Biochemist: The target is a DUF3299 domain-containing protein from Cytophagaceae, with this sequence: MKYLRPFVLASLAVMSLAFVSARPGTFEPRLAERGPAEPRLAEPLLITWKDLTDVRFKKKWNDDIGMYFLYPTFGPAVKNLEGKKVILRGYMIPMTADGEMLVISQQPMAMCFFCGGSGPESIAQVKLSKPHRFKVDQVATIQGTLRLNATNIDELNYILDQASVLQ

The starting design is an 88-residue helical minibinder: QVSPPVILLLLFQIKYYLEEKKKGEISDDEADEIIKNLIDLLRQQVDEMKKSGKFIEEHVTKFETKAKALESLYDNGDDDDDVYAALN

Modelled complex:
Amino acid sequence: MKYLRPFVLASLAVMSLAFVSARPGTFEPRLAERGPAEPRLAEPLLITWKDLTDVRFKKKWNDDIGMYFLYPTFGPAVKNLEGKKVILRGYMIPMTADGEMLVISQQPMAMCFFCGGSGPESIAQVKLSKPHRFKVDQVATIQGTLRLNATNIDELNYILDQASVLQ
Amino acid sequence: QVSPPVILLLLFQIKYYLEEKKKGEISDDEADEIIKNLIDLLRQQVDEMKKSGKFIEEHVTKFETKAKALESLYDNGDDDDDVYAALN
Repeated sequence: MKYLRPFVLASLAVMSLAFVSARPGTFEPRLAERGPAEPRLAEPLLITWKDLTDVRFKKKWNDDIGMYFLYPTFGPAVKNLEGKKVILRGYMIPMTADGEMLVISQQPMAMCFFCGGSGPESIAQVKLSKPHRFKVDQVATIQGTLRLNATNIDELNYILDQASVLQ
Repeated sequence: QVSPPVILLLLFQIKYYLEEKKKGEISDDEADEIIKNLIDLLRQQVDEMKKSGKFIEEHVTKFETKAKALESLYDNGDDDDDVYAALN
């Protein structure tokens, strides 16, 4: 640093440095050069089943069934994920012989939601963009667009749309 | 119509109302009426799964065994702990 500070920083940096300083390097021209990041296709978010637990269930009358049915009310943590491309790992459970209905589960089929032990937040419906066969309880990592379903009892509460298999 | 998501939600709801009954958040009589209706619907849905022939047979057998066990326990007035065991 070459001179006194009534003037800041100057440069401080000596030009030096430079160095040292600084600065340290932090500085603003680089930040100022960064315009706002252009939105590309949204980068997928790696999520866990814990990220899907911000949900509560409320009974509402269903005219088609003639009884009360438990419907989800999604909290802010889950609503912030809606419509985003996400990556989720779990146990694959094909439900139909033709593969038309496919589920990804936090637990293997024998220990999971099918025995009533876990809630509907522990499973998601997977709608593949291209056909893929899974064995029951095959572990897979799935990428898809998260859709929240609060109203249609013919689908699960969580759906991965346009999904693909990563590994 | 058969709806595998409905079947899974029915099992969750049976467990939910058993827990509400245990916590005293709902009366025993109200809980038992709701649970019996849920078991009846579960049985109906499993019968539709069987008729459709679209579902993996091992899944259908598992759901049928569970639905019949739950129905038998509730028809006999068995303990809630036995119903919890049948859910597992």

Where does it sit?

Structural biologist: Mainly through its first helix, it covers a largely hydrophobic site formed by the target's strand residues F69 and L70 and loops around M95, F114, P120 and I153. All structures and outcomes here come from a prediction model, so real binding may differ.

Biochemist: Take K15F/I56Y. Binder K15 hydrogen-bonds to the target backbone at G116 and G117, while I56, in a loop, lies against target P94, M95 and T96. Is predicted binding up, down or flat?

Structural biologist: Flat, so the starting design stays. The phenylalanine loses the lysine's bonds and only grazes target F114. The tyrosine adds contact with A97 but loses a backbone bond to M95. Gains and losses may cancel.

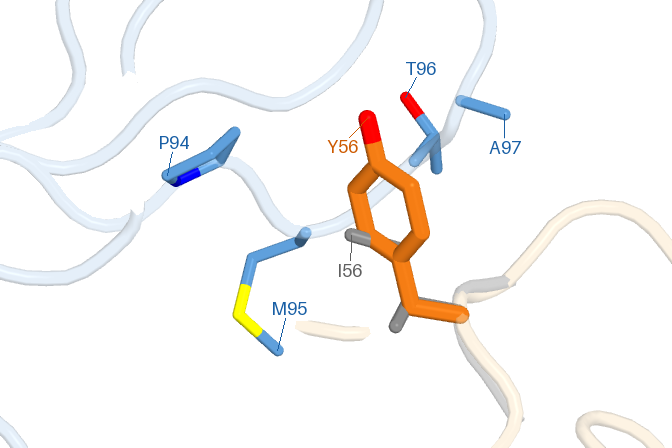
I56Y beside target P94, M95, T96 and A97, with the old side chain gray, the new one orange and target residues blue. Each close-up shows one of several predicted models, with close polar atoms joined by dashes; the text goes by what most predictions agree on, which may be fewer bonds.

Biochemist: In helix 4, L87 just brushes target C115 and G116. Would L87G make a stronger or weaker candidate?

Structural biologist: Neither; it is predicted to be equivalent. Glycine makes no lasting contact, and the leucine probably contributes little.

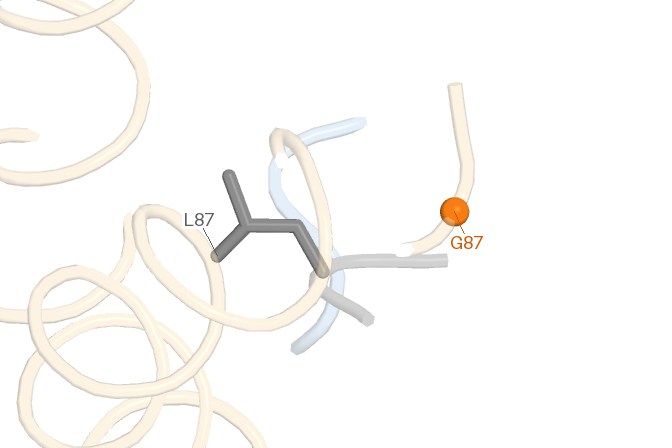
L87G, with no target residue near enough to draw.

Biochemist: L9, in helix 1, rests on target F69 and P120. Would L9A be a gain or a loss?

Structural biologist: Neither, in the model. Alanine keeps F69 and gives up P120, suggesting that bulk is dispensable here.

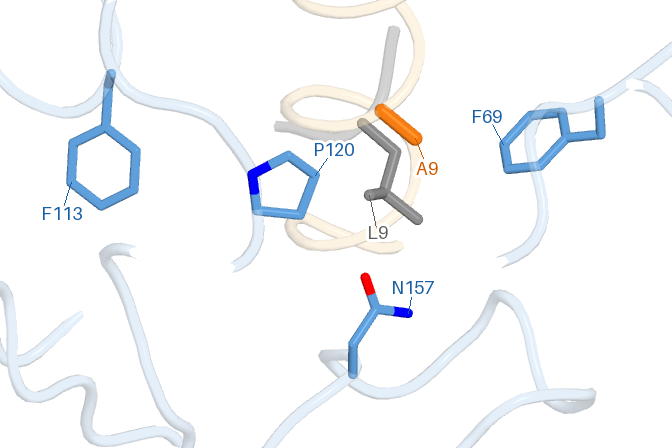
L9A with target F69, F113, P120 and N157.

Biochemist: Its neighbor L8 sits against target F113 and I123. Which way does binding go with L8M?

Structural biologist: Down, by prediction. Methionine keeps both partners and adds target V103, while binder L9 loses F69. Perhaps branched leucine fits better than a longer, more flexible chain.

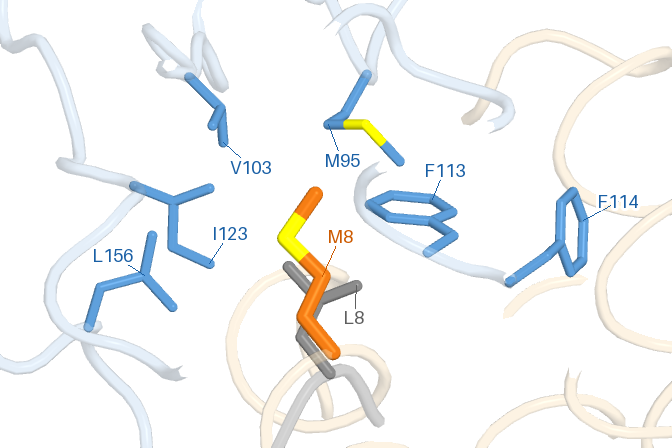
L8M among target M95, V103, F113, F114, I123 and L156.

Biochemist: Farther along helix 1, Y16 touches target L70. Is Y16M a stronger or weaker candidate?

Structural biologist: Stronger, the model suggests, and it becomes the best design so far. Methionine reaches target F57 and P120 as well as L70. Its flexible, nonpolar chain probably settles among them more easily than a rigid ring bearing a hydroxyl.

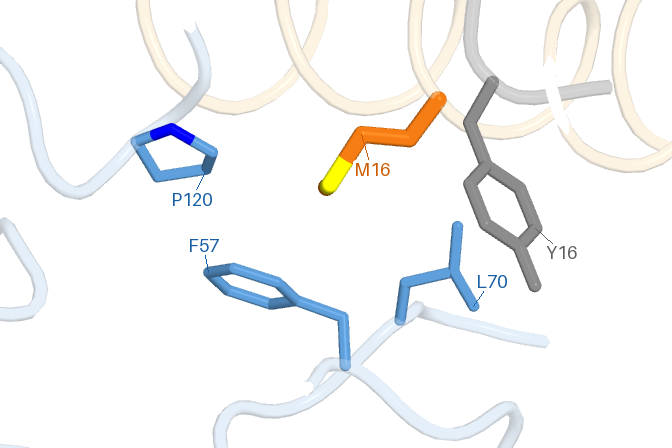
Y16M with target F57, L70 and P120.

Biochemist: Building on Y16M, consider P4I/P5R at the start of helix 1. P4 contacts target M95 and M101; P5 contacts M101 and D154 through L156. Gain or loss?

Structural biologist: A predicted loss. Isoleucine keeps only M101. Arginine hydrogen-bonds to the target backbone at A150, N152 and E155, and the binder shifts. The prolines may help seat the helix, though the two mutations can't be judged separately.

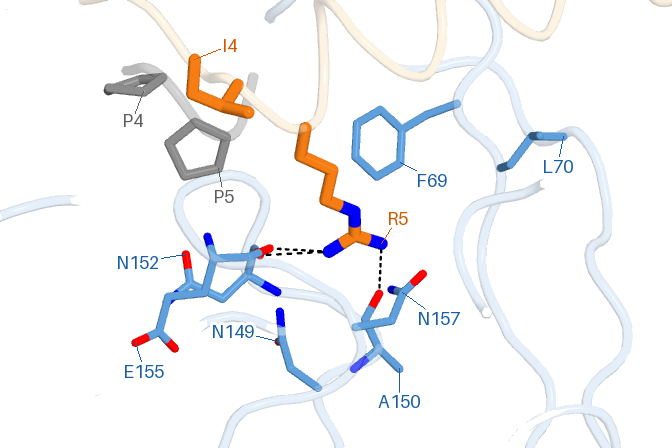
P4I/P5R with target residues including F69, A150, N152 and E155.

Biochemist: L11, in helix 1, leans on target F114. Up, down or flat after L11T?

Structural biologist: Predicted binding goes down. Threonine still touches F114, but being smaller and more polar, it probably covers the ring less well.

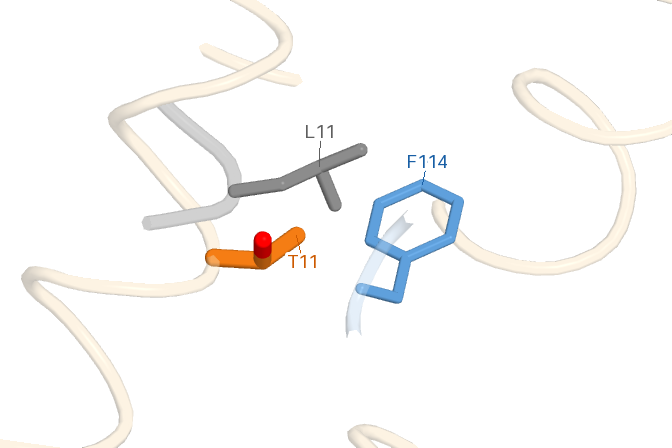
L11T beside target F114.

Biochemist: Y17, on the same helix, lies against target K59 and L70. Stronger or weaker with Y17L?

Structural biologist: Far weaker, in the prediction. Leucine holds neither contact, and binder L11 and F12 lose target F114. The ring's reach and broad face seem to supply something that hydrophobicity alone cannot.

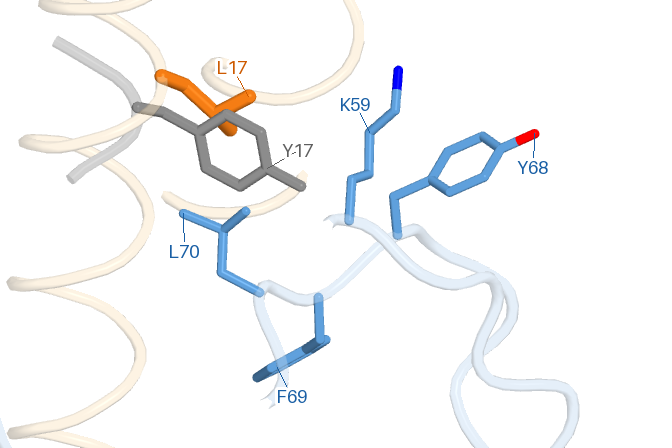
Y17L with target K59, Y68, F69 and L70.

Biochemist: In helix 2, N37 touches target M67. Would N37W be a gain or a loss?

Structural biologist: A large computed loss. Tryptophan touches both target I65 and M67, but the binder moves, and its L8 loses M95 and I123. The bulky ring may gain local contact at the cost of dislodging helix 1.

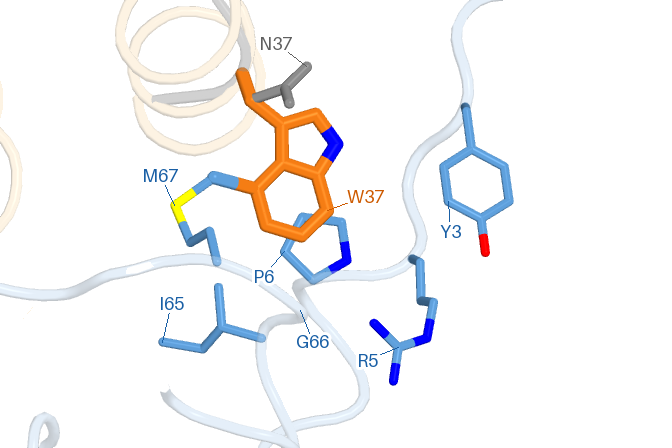
N37W with target residues including I65, G66 and M67.

Biochemist: Q13, in helix 1, nestles against target F69 and L70 and hydrogen-bonds to the L70 backbone. Where does Q13R send binding?

Structural biologist: Sharply down, the model says. Arginine keeps both neighbors but loses the hydrogen bond. Glutamine's neutral amide probably has the length and geometry to meet that strand.

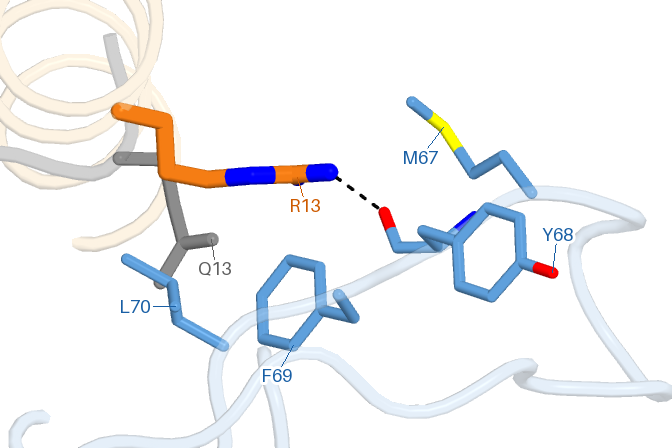
Q13R with target M67, Y68, F69 and L70.

Biochemist: L11K/I34V changes the leucine on target F114 and a helix 2 isoleucine on target Y68. A stronger or weaker candidate?

Structural biologist: Much weaker, as predicted here. Lysine touches target F113 and F114 and bonds to the F113 backbone, while valine scarcely reaches M67 and Y68. Placing a charge among aromatic rings could be costly, as could shortening the isoleucine.

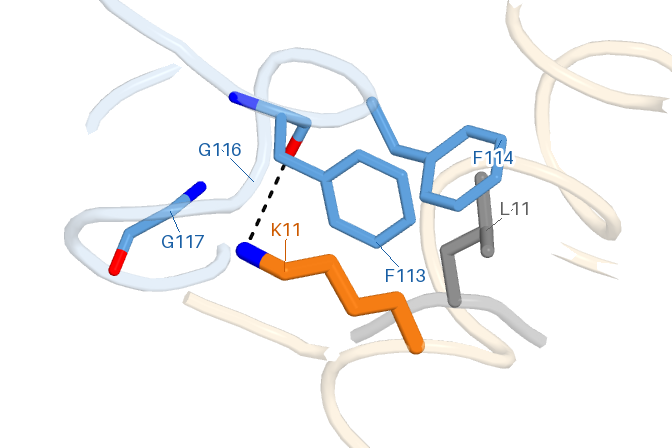
L11K with target F113, F114, G116 and G117.

Biochemist: What about V6L/L9N in helix 1? V6 skims target I153 and D154, and L9 now rests on I153 and L156. Gain or loss?

Structural biologist: A predicted gain, and both mutations join Y16M in the best design so far. L6 fits against target F69 and I153, while N9 hydrogen-bonds to the backbone of I153 and E155. Either the longer hydrophobic reach or the new bonds could be responsible.

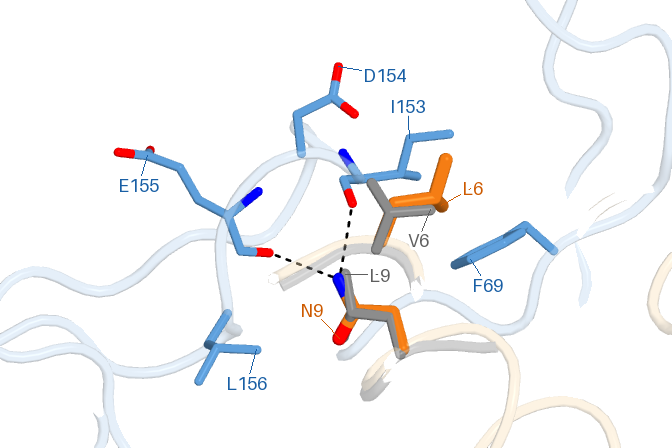
V6L/L9N with target F69 and I153 through L156.

Biochemist: N9L puts leucine back in place of that backbone-bonding asparagine. Up, down or flat?

Structural biologist: Flat in the model, so N9 stays. Leucine trades the bonds for nonpolar contact with target I153 and L156. Since this variant retains L6, V6L probably accounts for the preceding gain.

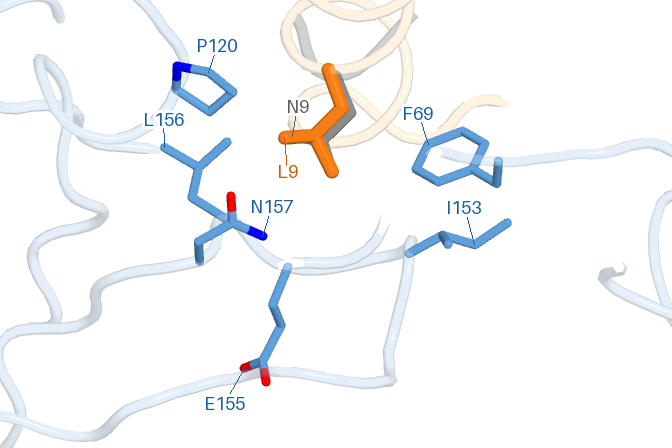
N9L with target residues including I153, E155 and L156.

Biochemist: L10, also in helix 1, has only glancing contact with target F69. Stronger or weaker with L10K?

Structural biologist: Weaker, the prediction suggests. Lysine finds no stable partner, and binder L8 loses target M95 and F113. The small local contact hardly explains this, so the effect may be indirect.

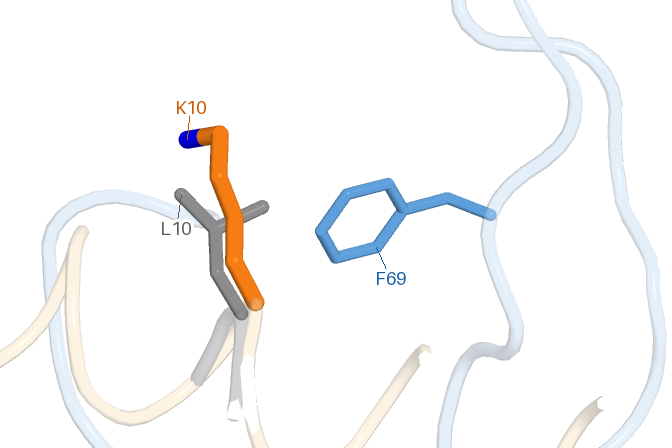
L10K beside target F69.

Biochemist: Back in helix 2, I34 sits on target Y68. Is I34E a gain or a loss?

Structural biologist: An expected loss. Glutamate no longer holds Y68, and binder L6 loses target I153. A carboxylate is probably a poor substitute for a nonpolar surface against that ring.

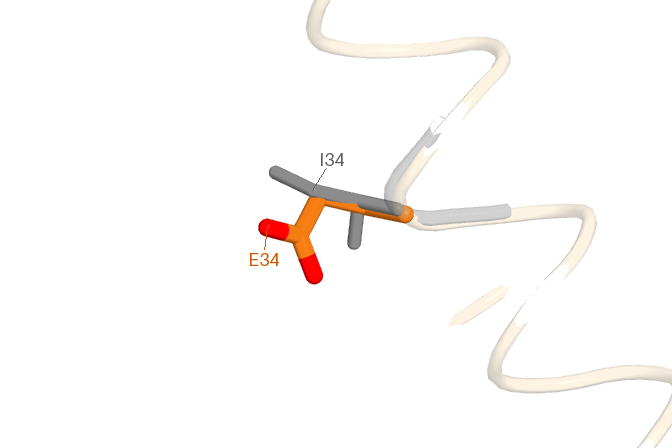
I34E, with no target residue within drawing range.

Biochemist: On that helix, E30 forms a salt bridge with target K59. Does E30K move binding up or down?

Structural biologist: Predicted binding is flat, and E30 stays. The bridge disappears with nothing replacing it. It may be worth little because water competes for both charges.

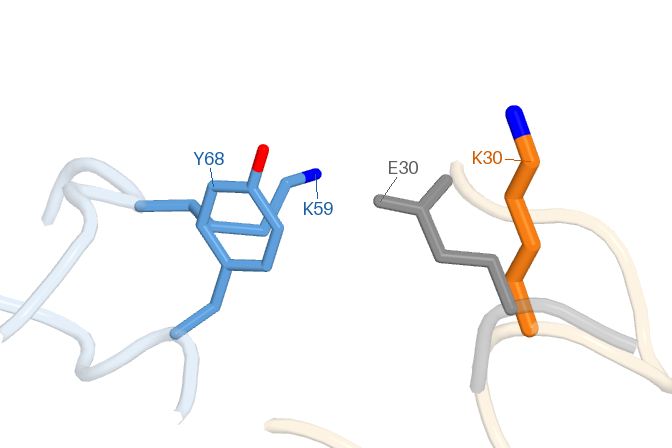
E30K with target K59 and Y68.

Biochemist: Consider L8K/Q13I in helix 1. L8 lies among target M95, F113, I123 and L156, and Q13 bonds to the L70 backbone. Stronger or weaker?

Structural biologist: Far weaker, by prediction, and the binder shifts. Lysine moves to target F113, F114 and P120 and hydrogen-bonds to N157. Isoleucine touches K59 and L70, but its side chain cannot make the backbone bond. Both that loss and a charge in a hydrophobic cluster are plausible causes.

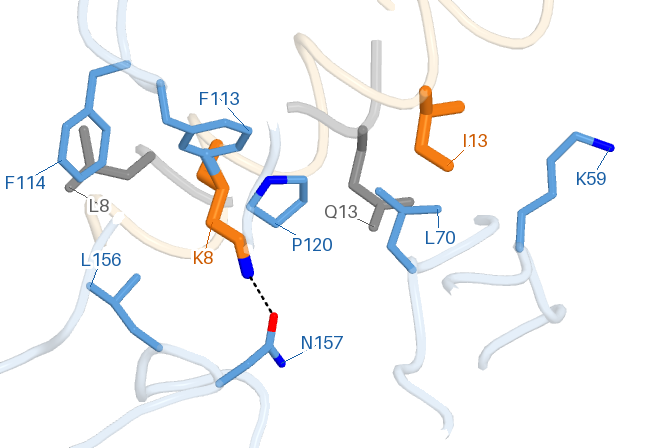
L8K/Q13I with target residues including K59, L70, F113, F114 and N157.

Biochemist: Which design is best overall?

Structural biologist: V6L/L9N/Y16M, which is predicted to be far better than the start and has a confidently modelled interface: QVSPPLILNLLFQIKMYLEEKKKGEISDDEADEIIKNLIDLLRQQVDEMKKSGKFIEEHVTKFETKAKALESLYDNGDDDDDVYAALN

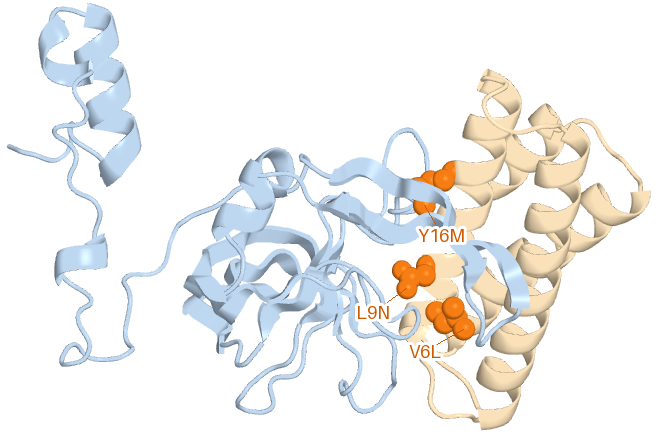
The final complex, with the target pale blue, the binder pale orange and the V6L/L9N/Y16M side chains as orange spheres.

Biochemist: So what does this target want from a binder?

Structural biologist: The predictions favor a closely fitted hydrophobic face on helix 1. That means leucine at binder position 6 against target F69 and I153, at 8 among M95, F113 and I123, and at 11 on F114. They also favor flexible methionine at 16, tyrosine at 17 across target K59 and L70, and glutamine at 13 to bond with the L70 backbone. The prolines at 4 and 5 and leucine at 10 are worth keeping, as are isoleucine at 34 and a compact residue at 37 in helix 2. Binder F12, H59 and F63 also line the interface, though no variant tests them.

There is more freedom at binder position 9, where leucine, alanine and asparagine each seem acceptable, and the mutations at 30 and 87 make little difference. The predictions argue against adding charge at the hydrophobic positions, shortening the side chains at 11 and 17, or introducing bulk that moves the binder. An extra contact is no sure gain when existing ones are disturbed.